Engineer: The target is a Sel1 repeat family protein from Acidithiobacillus: MSSNLITKYSDTEIRGLLYQARKGDATALATLERRARAGHVNAQRYLGVYWFRTKEPERAVACWCAAFPHGCRWSRYYYGKALYLGRGIAQNRFWALRQWRLLSGHPSSVGRLARHALYLYATEITD

The starting nanobody, numbered sequentially along its chain, is: QVQLQESGGGLVQPGGSLRLSCAASGTLSSIYFMGWYRQAPGKERELVASITKDGRADYAESVEGRFTISRDNVKNTLYLQMNSLKPEDTAMYYCRDLFTGSWGQGTQVTVSS

Predicted starting complex, target first:
């Protein structure tokens, strides 16, 4: 994996590929997939967003598992959501809350979203 | 790119056991989430078991308690231990790298008396 590849592609550009892939543009999907395989963390995140709403949501989980060890907080948030819902991975609400708790101390927008999710959902889990 | 080769299939009687192996080669540092699928005659491929790089496993309800997925990250090999086999487990079994979507060629498991 090379971090230099990440600096070539803005979030705006990768989100554009996601938008086009969702409209059925096979070239956009193939480009997004190539960049994710090359180690571009934002491509991994958004390719996960692509797969999550298909009949292969386990591929979304795979993408986010590739991304969050490299610092992608959004991918960790989405991984927590997949665990909470049991989509693409067996439901584990305790482990989902743990993912969001790991984010909750961060001052970013994803940290605030994780704190909000904890506020809404922690009372639903007895352990 | 990841290349996948399954082995260990065969003919076995009901109640028997088999251990499938899936050897991975190619770009191995990005194998984050692996799965075993199966396809019985006339049916769609279905996910049977999956495992993350750190070893968290999940199973289809039909095989839970009988099958165990594991991985050896040093050998880059995925395993499926299948115990208490039933005729309905008869299928072609495939391993898959869930990140890239790459499939192996499959190995046949046949459970019959």
């Amino acid at each position: 994996m090379s971090s230099n590849l990440i600096t070539k592609y803005s979030d705006t550009e990768i989100r554009g590929l996601l938008y086009q892939a969702r409209k059925g543009d096979a070239t956009a999907l193939a480009t997004l997939e190539r960049r994710a395989r090359a180690g571009h963390v934002n491509a991994q995140r958004y390719l996960g967003v692509y797969w999550f709403r298909t009949k292969e949501p386990e591929r979304a989980v795979a993408c986010w598992c590739a991304a969050f060890p490299h610092g992608c907080r959004w991918s960790r948030y989405y991984y927590g959501k997949a665990l909470y819902l049991g989509r693409g991975i067996a439901q584990n609400r305790f482990w989902a809350l743990r993912q969001w708790r790991l984010l909750s101390g961060h001052p970013s927008s994803v940290g605030r979203l994780a704190r909000h999710a904890l506020y809404l959902y922690a009372t639903e889990i007895t352990d | 790119q990841v290349q996948l080769q399954e082995s260990g299939g065969g003919l076995v009687q009901p109640g028997g056991s088999l251990r499938l192996s899936c050897a991975a080669s190619g770009t191995l540092s990005s194998i984050y989430f692996m799965g075993w699928y199966r396809q019985a005659p006339g049916k769609e491929r279905e996910l049977v078991a999956s495992i993350t790089k750190d070893g968290r496993a999940d199973y289809a309800e039909s095989v839970e308690g009988r099958f165990t997925i594991s991985r050896d990250n040093v050998k880059n090999t995925l395993y499926l231990q299948m115990n208490s086999l039933k005729p309905e487990d008869t299928a072609m079994y495939y391993c898959r790298d869930l990140f890239t979507g790459s499939w192996g060629q499959g190995t046949q498991v046949t459970v019959s008396s």

Analyst: All structures and effects on binding here are computed estimates, untested by experiment.

Engineer: The first variant puts leucine in place of the binder's Phe33, asparagine in place of Arg56 and Asp58, and alanine in place of Leu98. The old residues touch the target's Val61 and Ala62, Trp95, Ala90, and Glu58 and Arg59, respectively. Would it bind better or worse?

Analyst: Far better, by prediction, so it becomes the current lead. Leu33 keeps the same partners, while Ala98 keeps Glu58 but loses a backbone hydrogen bond to Arg59. Asn56 hydrogen-bonds to Trp95 and Asn58 to the target's Asn92. Asn58 and the binder's Leu47 also meet the target's Ile89. No single swap can take the credit.

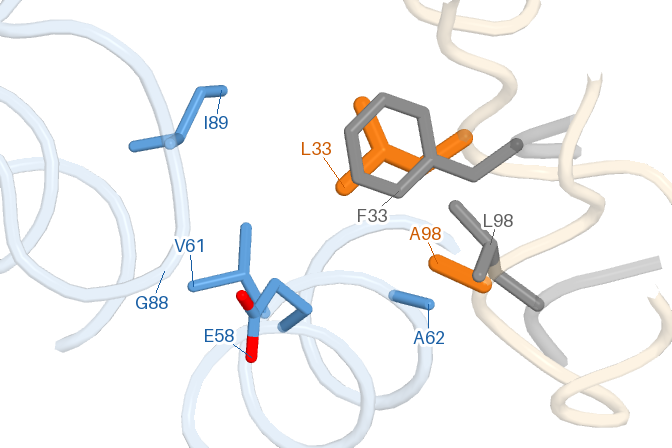
Leucine at 33 and alanine at 98 near target Glu58, Val61 and Ala62, with old side chains gray, new ones orange and target residues blue. Throughout, dashed lines are the polar contacts of just the one model drawn; some don't hold up in repeat predictions, and the text doesn't count them.

Engineer: Asn56, in CDR2, packs against and hydrogen-bonds to the target's Trp95. With arginine back in its place, does the binder hold on more tightly?

Analyst: Seemingly yes, in the model, and this becomes the current lead. The hydrogen bond goes but the packing stays. Arginine's long, flat-ended cation may suit the aromatic ring better.

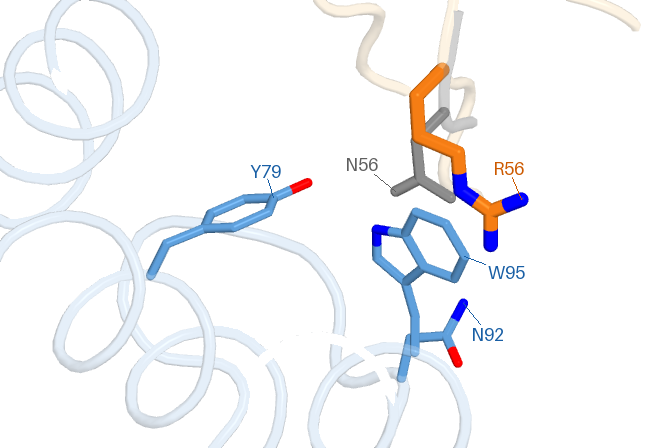
Arginine in place of Asn56, with target Tyr79, Asn92 and Trp95.

Engineer: Ser50, in CDR2, only grazes the target's Ile89. What's your verdict on alanine there: help, hindrance or neither?

Analyst: A large predicted hindrance, so serine stays. No reliable binding arrangement emerges. That faint contact doesn't explain it, though the hydroxyl might support the nanobody's own structure.

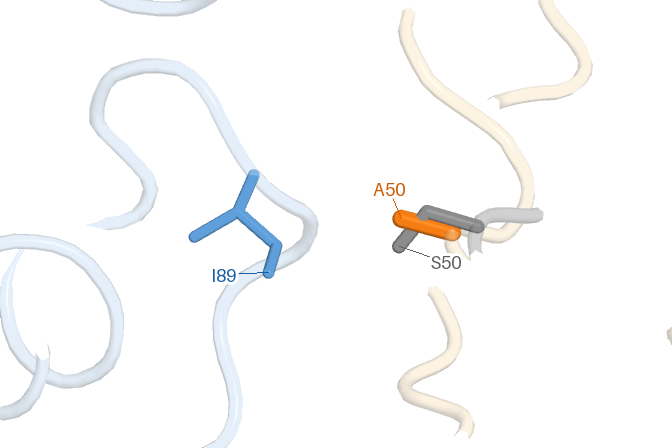
Alanine in place of Ser50, with target Ile89.

Engineer: Now take serine in place of Tyr32, asparagine for Thr52, glycine for Asn58 and alanine for Gly101. On the target, Tyr32 rests on Ala66, and Asn58 meets Ile89 and Ala90's backbone. Thr52 and Gly101 hardly reach it. True or false: binding weakens.

Analyst: True, it is predicted to be much weaker, and the current lead stands. The model cannot place this variant confidently. Losing the Tyr32 and Asn58 side chains may matter, but the swaps can't be separated.

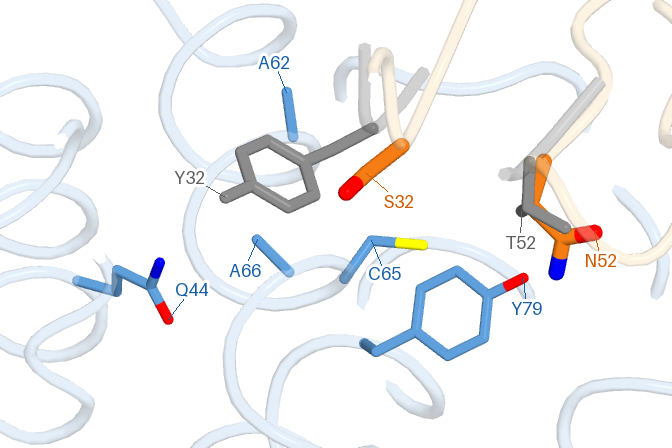
Serine at 32 and asparagine at 52, with target Cys65, Ala66 and Tyr79.

Engineer: Leu33, in CDR1, lies against the target's Val61 and Ala62. Better or worse with tyrosine?

Analyst: Worse, the model suggests, so leucine stays. Tyrosine keeps both partners, adds the target's Glu58 and Ile89, and hydrogen-bonds to Gly88's backbone. Other contacts form nearby, but the binder's Leu47 loses Ile89. The ring may shift the fit, so more contacts need not mean better binding.

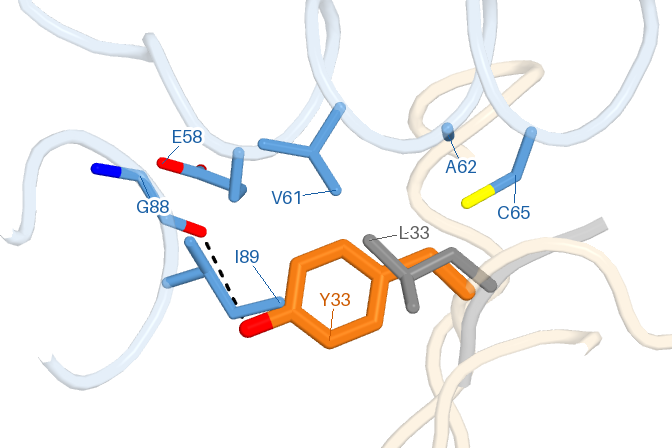
Tyrosine in place of Leu33, with target Val61, Ala62, Gly88 and Ile89.

Engineer: Does tryptophan in place of Leu33 grip that same patch more tightly?

Analyst: Seemingly not; the predicted grip loosens sharply, with no dependable placement. The double ring is probably too bulky here. We keep leucine.

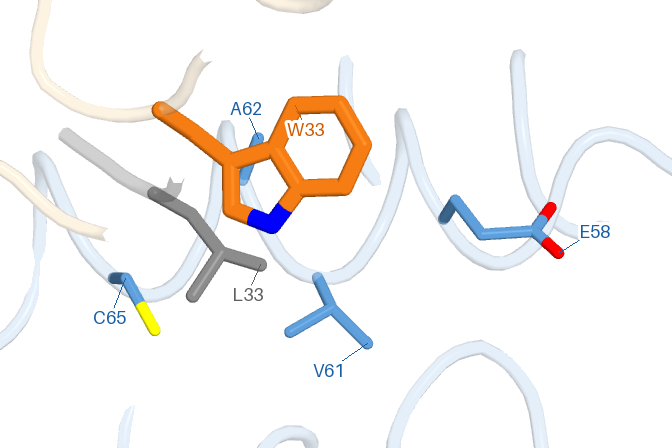
Tryptophan in place of Leu33, with target Glu58, Val61, Ala62 and Cys65.

Engineer: Gly101, in CDR3, just brushes the target's Arg59. Is tyrosine there a help, a hindrance or neither?

Analyst: A major hindrance in the prediction, so glycine stays. The complex becomes uncertain. Perhaps the loop needs glycine's backbone freedom, or lacks room for a ring.

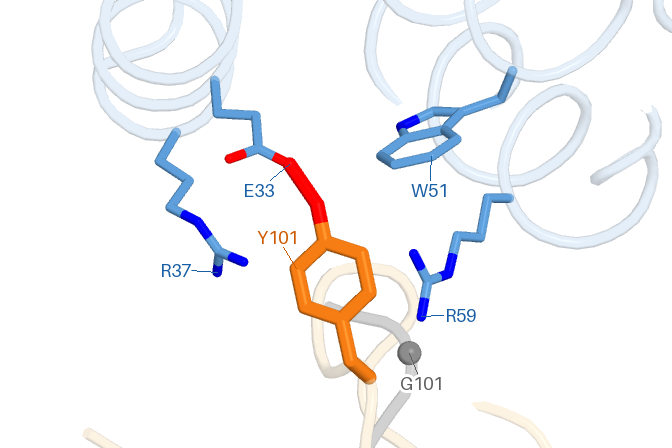
Tyrosine in place of Gly101, with target Arg37, Trp51 and Arg59.

Engineer: True or false: isoleucine in place of Leu33, on the target's Val61 and Ala62, makes a weaker binder.

Analyst: True, far weaker as computed, and we drop it. Isoleucine keeps Ala62 but loses Val61. It is leucine's size but branches nearer the backbone, so shape seems to matter too.

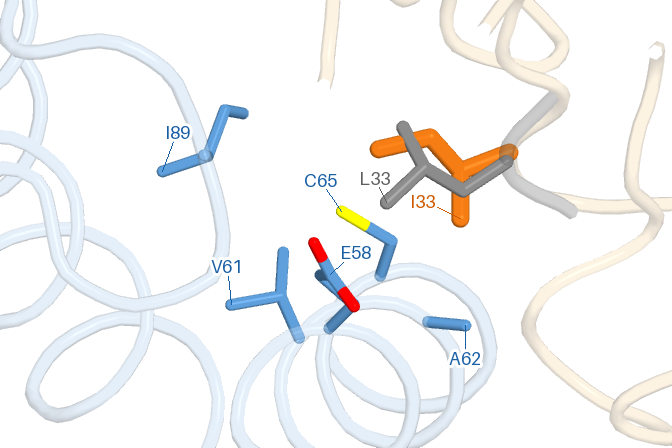
Isoleucine in place of Leu33, with target Val61 and Ala62.

Engineer: Phe99, in CDR3, contacts the target's Ala36, Arg37, Ala62 and Cys63, with a backbone hydrogen bond to Arg59. Would methionine bind better or worse?

Analyst: Much worse, by prediction, so phenylalanine stays. Methionine retains only Ala62 and Cys63. A flexible chain probably cannot bridge these helical residues as the broad ring does.

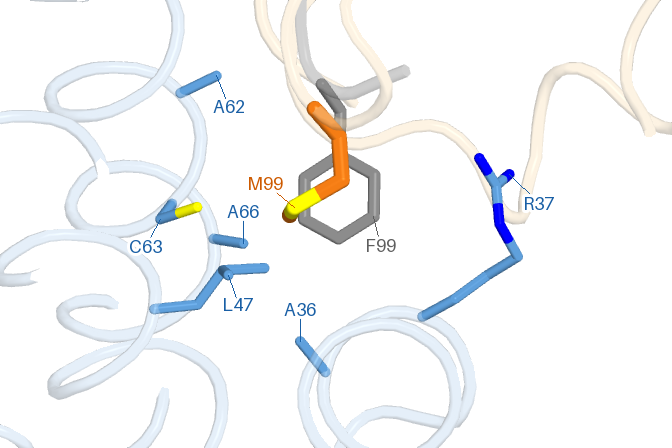
Methionine in place of Phe99, with target Ala36, Arg37, Ala62 and Cys63.

Engineer: In CDR3, take lysine in place of Arg96, proline for Ala98, serine for Thr100 and glutamate for Gly101. Ala98 touches the target's Glu58 and Thr100 makes a backbone hydrogen bond to Arg59, while the others make only glancing contact. Is the hold tighter?

Analyst: Seemingly not; the modelled hold is far looser, with no trustworthy arrangement. Adding proline and removing glycine could reshape the loop, though no culprit is isolated. The current lead stands.

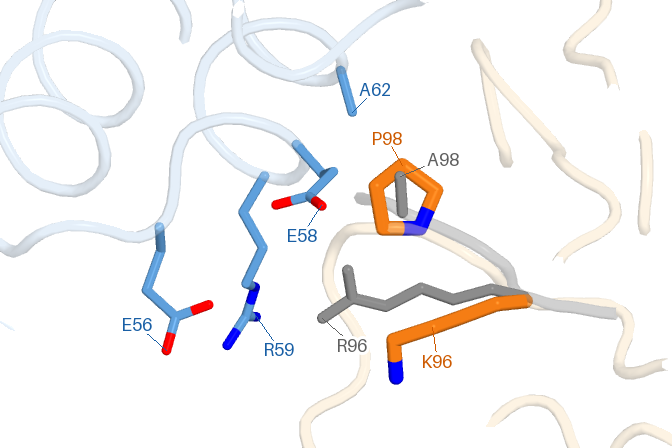
Proline at 98 and lysine at 96, overlaid on the current lead's pose, with target Glu56, Glu58 and Arg59.

Engineer: In CDR1, Ser29 skims the target's Arg37 and Tyr32 rests on Ala66. Your verdict on alanine at 29 and proline at 32?

Analyst: A predicted help, and this becomes the current lead. Pro32 covers the target's Cys65 as well as Ala66, while Ala29 has no lasting contact. Proline may fit these small residues and stiffen the loop, but either swap could contribute.

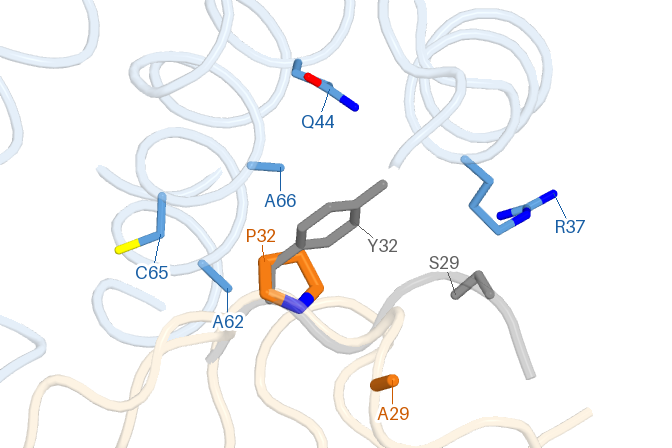
Proline at 32 and alanine at 29, with target Arg37, Cys65 and Ala66.

Engineer: Take isoleucine in place of Asn58, tyrosine for both Phe99 and Thr100, and leucine for Gly101. Asn58 meets the target's Ile89 and hydrogen-bonds to Ala90 and Asn92. Phe99 spans Ala36, Arg37, Ala62 and Cys63, and all three CDR3 residues reach Arg59. True or false: binding weakens.

Analyst: True, the model expects weaker binding, so none is kept. Ile58 touches the target's Leu83, Ile89, Ala90 and Trp95. Tyr99 hydrogen-bonds to Ala36's backbone, Tyr100 meets Arg37 and Leu101 meets Arg59. But Asn58's hydrogen bonds go, along with the backbone bonds from 99 and 100 to Arg59 and the binder's Arg96 salt bridge to Glu56. The added packing may not repay those losses.

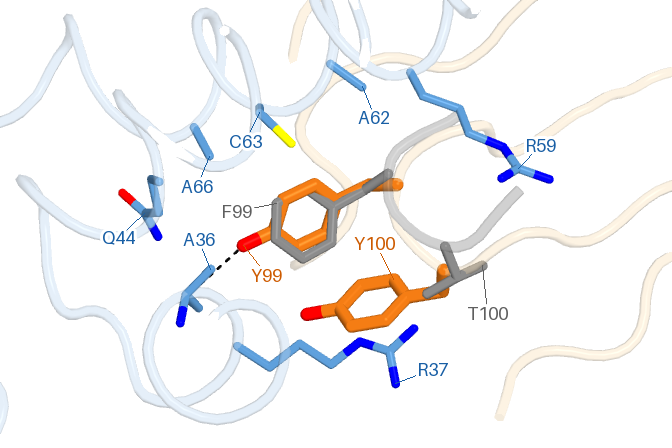
Tyrosines at 99 and 100, with target Ala36, Arg37, Arg59 and Ala62.

Engineer: Pro32 sits on the target's Cys65 and Ala66. Better or worse with arginine?

Analyst: Far worse, apparently, with no convincing modelled complex. A long, charged chain probably suits this small nonpolar patch poorly. Proline stays.

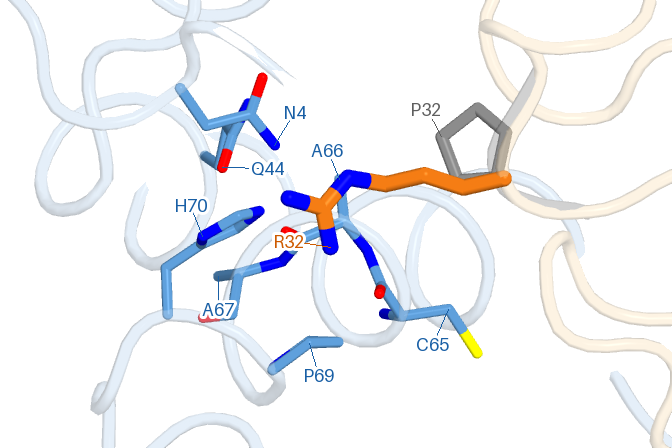
Arginine in place of Pro32, overlaid on the current lead's pose, with target Cys65 and Ala66.

Engineer: Thr52 barely reaches the target's Cys65 and Tyr79, and Gly101 barely reaches Arg59. Do lysine at 52 and serine at 101 tighten the hold?

Analyst: Seemingly not; the predicted hold is much weaker and the placement uncertain, so both are dropped. Such faint contacts don't explain it, though every variant replacing Gly101 so far has lost ground.

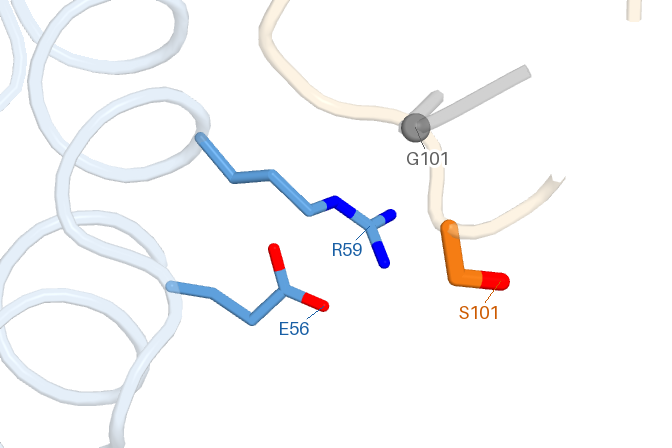
Serine in place of Gly101, overlaid on the current lead's pose, with target Glu56 and Arg59.

Engineer: Consider isoleucine in place of Leu28 and Asn58, aspartate for Pro32 and leucine for Ala98. On the target, Pro32 covers Cys65 and Ala66, and Asn58 meets Ile89, Ala90 and Asn92. Ala98 makes light contact and Leu28 nothing steady. Help, hindrance or neither?

Analyst: A large computed hindrance, leaving the current lead unchanged. No arrangement is reliable. Charge on the nonpolar patch and the loss of Asn58's hydrogen bonds are both suspects.

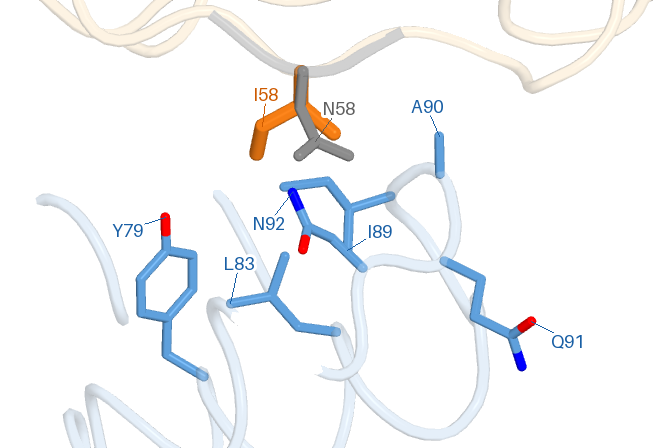
Isoleucine in place of Asn58, overlaid on the current lead's pose, with target Ile89, Ala90 and Asn92.

Engineer: Ser50 grazes the target's Ile89, and Arg96 forms salt bridges with its Glu56 and Glu58, close to Arg59. True or false: glycine at 50 with aspartate at 96 weakens binding.

Analyst: True, greatly so in the prediction, and neither is kept. The model finds no confident fit. Aspartate would face two like charges, although losing Ser50 was already costly with alanine alone.

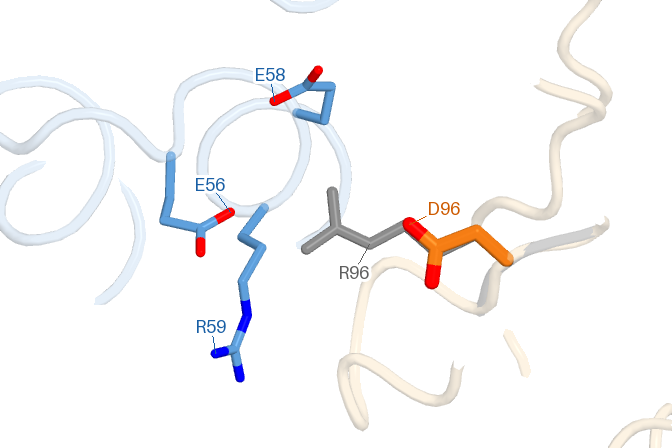
Aspartate in place of Arg96, overlaid on the current lead's pose, with target Glu56, Glu58 and Arg59.

Engineer: What about leucine in place of Tyr59, which skims the target's Ala90, and tyrosine in place of the salt-bridging Arg96? Better or worse?

Analyst: Much worse, as modelled, with no secure placement, so we drop both. Tyrosine cannot offer the glutamates a positive charge, though the swap at 59 may contribute.

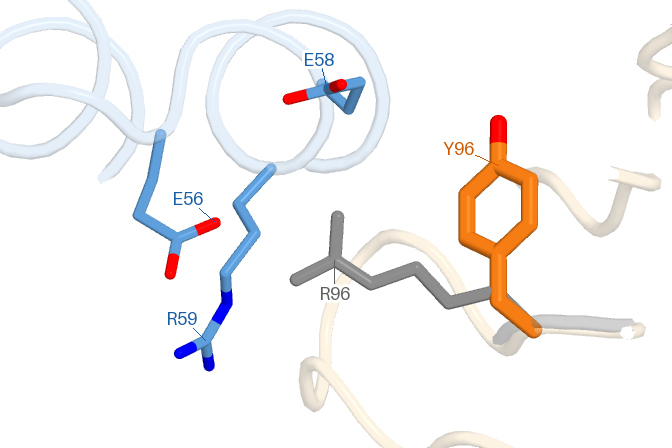
Tyrosine in place of Arg96, overlaid on the current lead's pose, with target Glu56, Glu58 and Arg59.

Engineer: Which design comes out best overall?

Analyst: The one carrying Ala29, Pro32, Leu33, Asn58 and Ala98, with Arg56 restored. It has a confidently modelled interface and is predicted to bind far better than the start: QVQLQESGGGLVQPGGSLRLSCAASGTLASIPLMGWYRQAPGKERELVASITKDGRANYAESVEGRFTISRDNVKNTLYLQMNSLKPEDTAMYYCRDAFTGSWGQGTQVTVSS

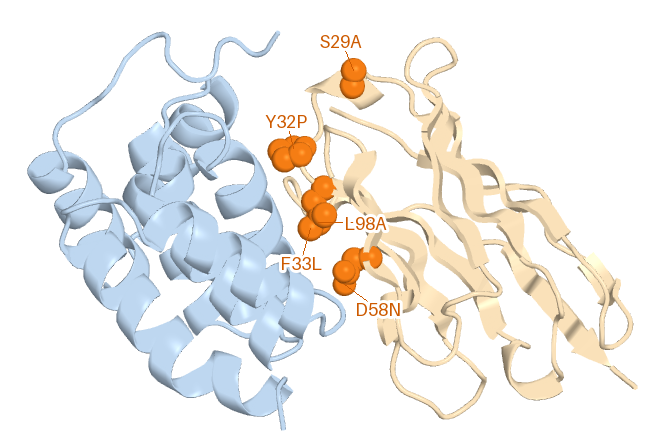
The final complex, with the target pale blue, the binder pale orange and side chains that differ from the start as orange spheres.

Engineer: So what does this target want from a binder?

Analyst: The predictions favor close nonpolar fits on its helices: leucine at 33 on Val61 and Ala62, phenylalanine at 99 across Ala36, Arg37, Ala62 and Cys63, and probably proline at 32 on Cys65 and Ala66. They also favor arginine at 56 against Trp95.

On less direct evidence, they favor asparagine at 58 bonding to the target's Ala90 and Asn92, arginine at 96 pairing with Glu56 and Glu58, and backbone bonds from 99 and 100 to Arg59. The framework's Tyr37 and Leu47 add packing on the target's Glu58 and Ile89.

They disfavor charge at 32, tyrosine, tryptophan or isoleucine at 33, and methionine at 99. They also argue for leaving the binder's Ser50 and Gly101 alone, however little those touch the target.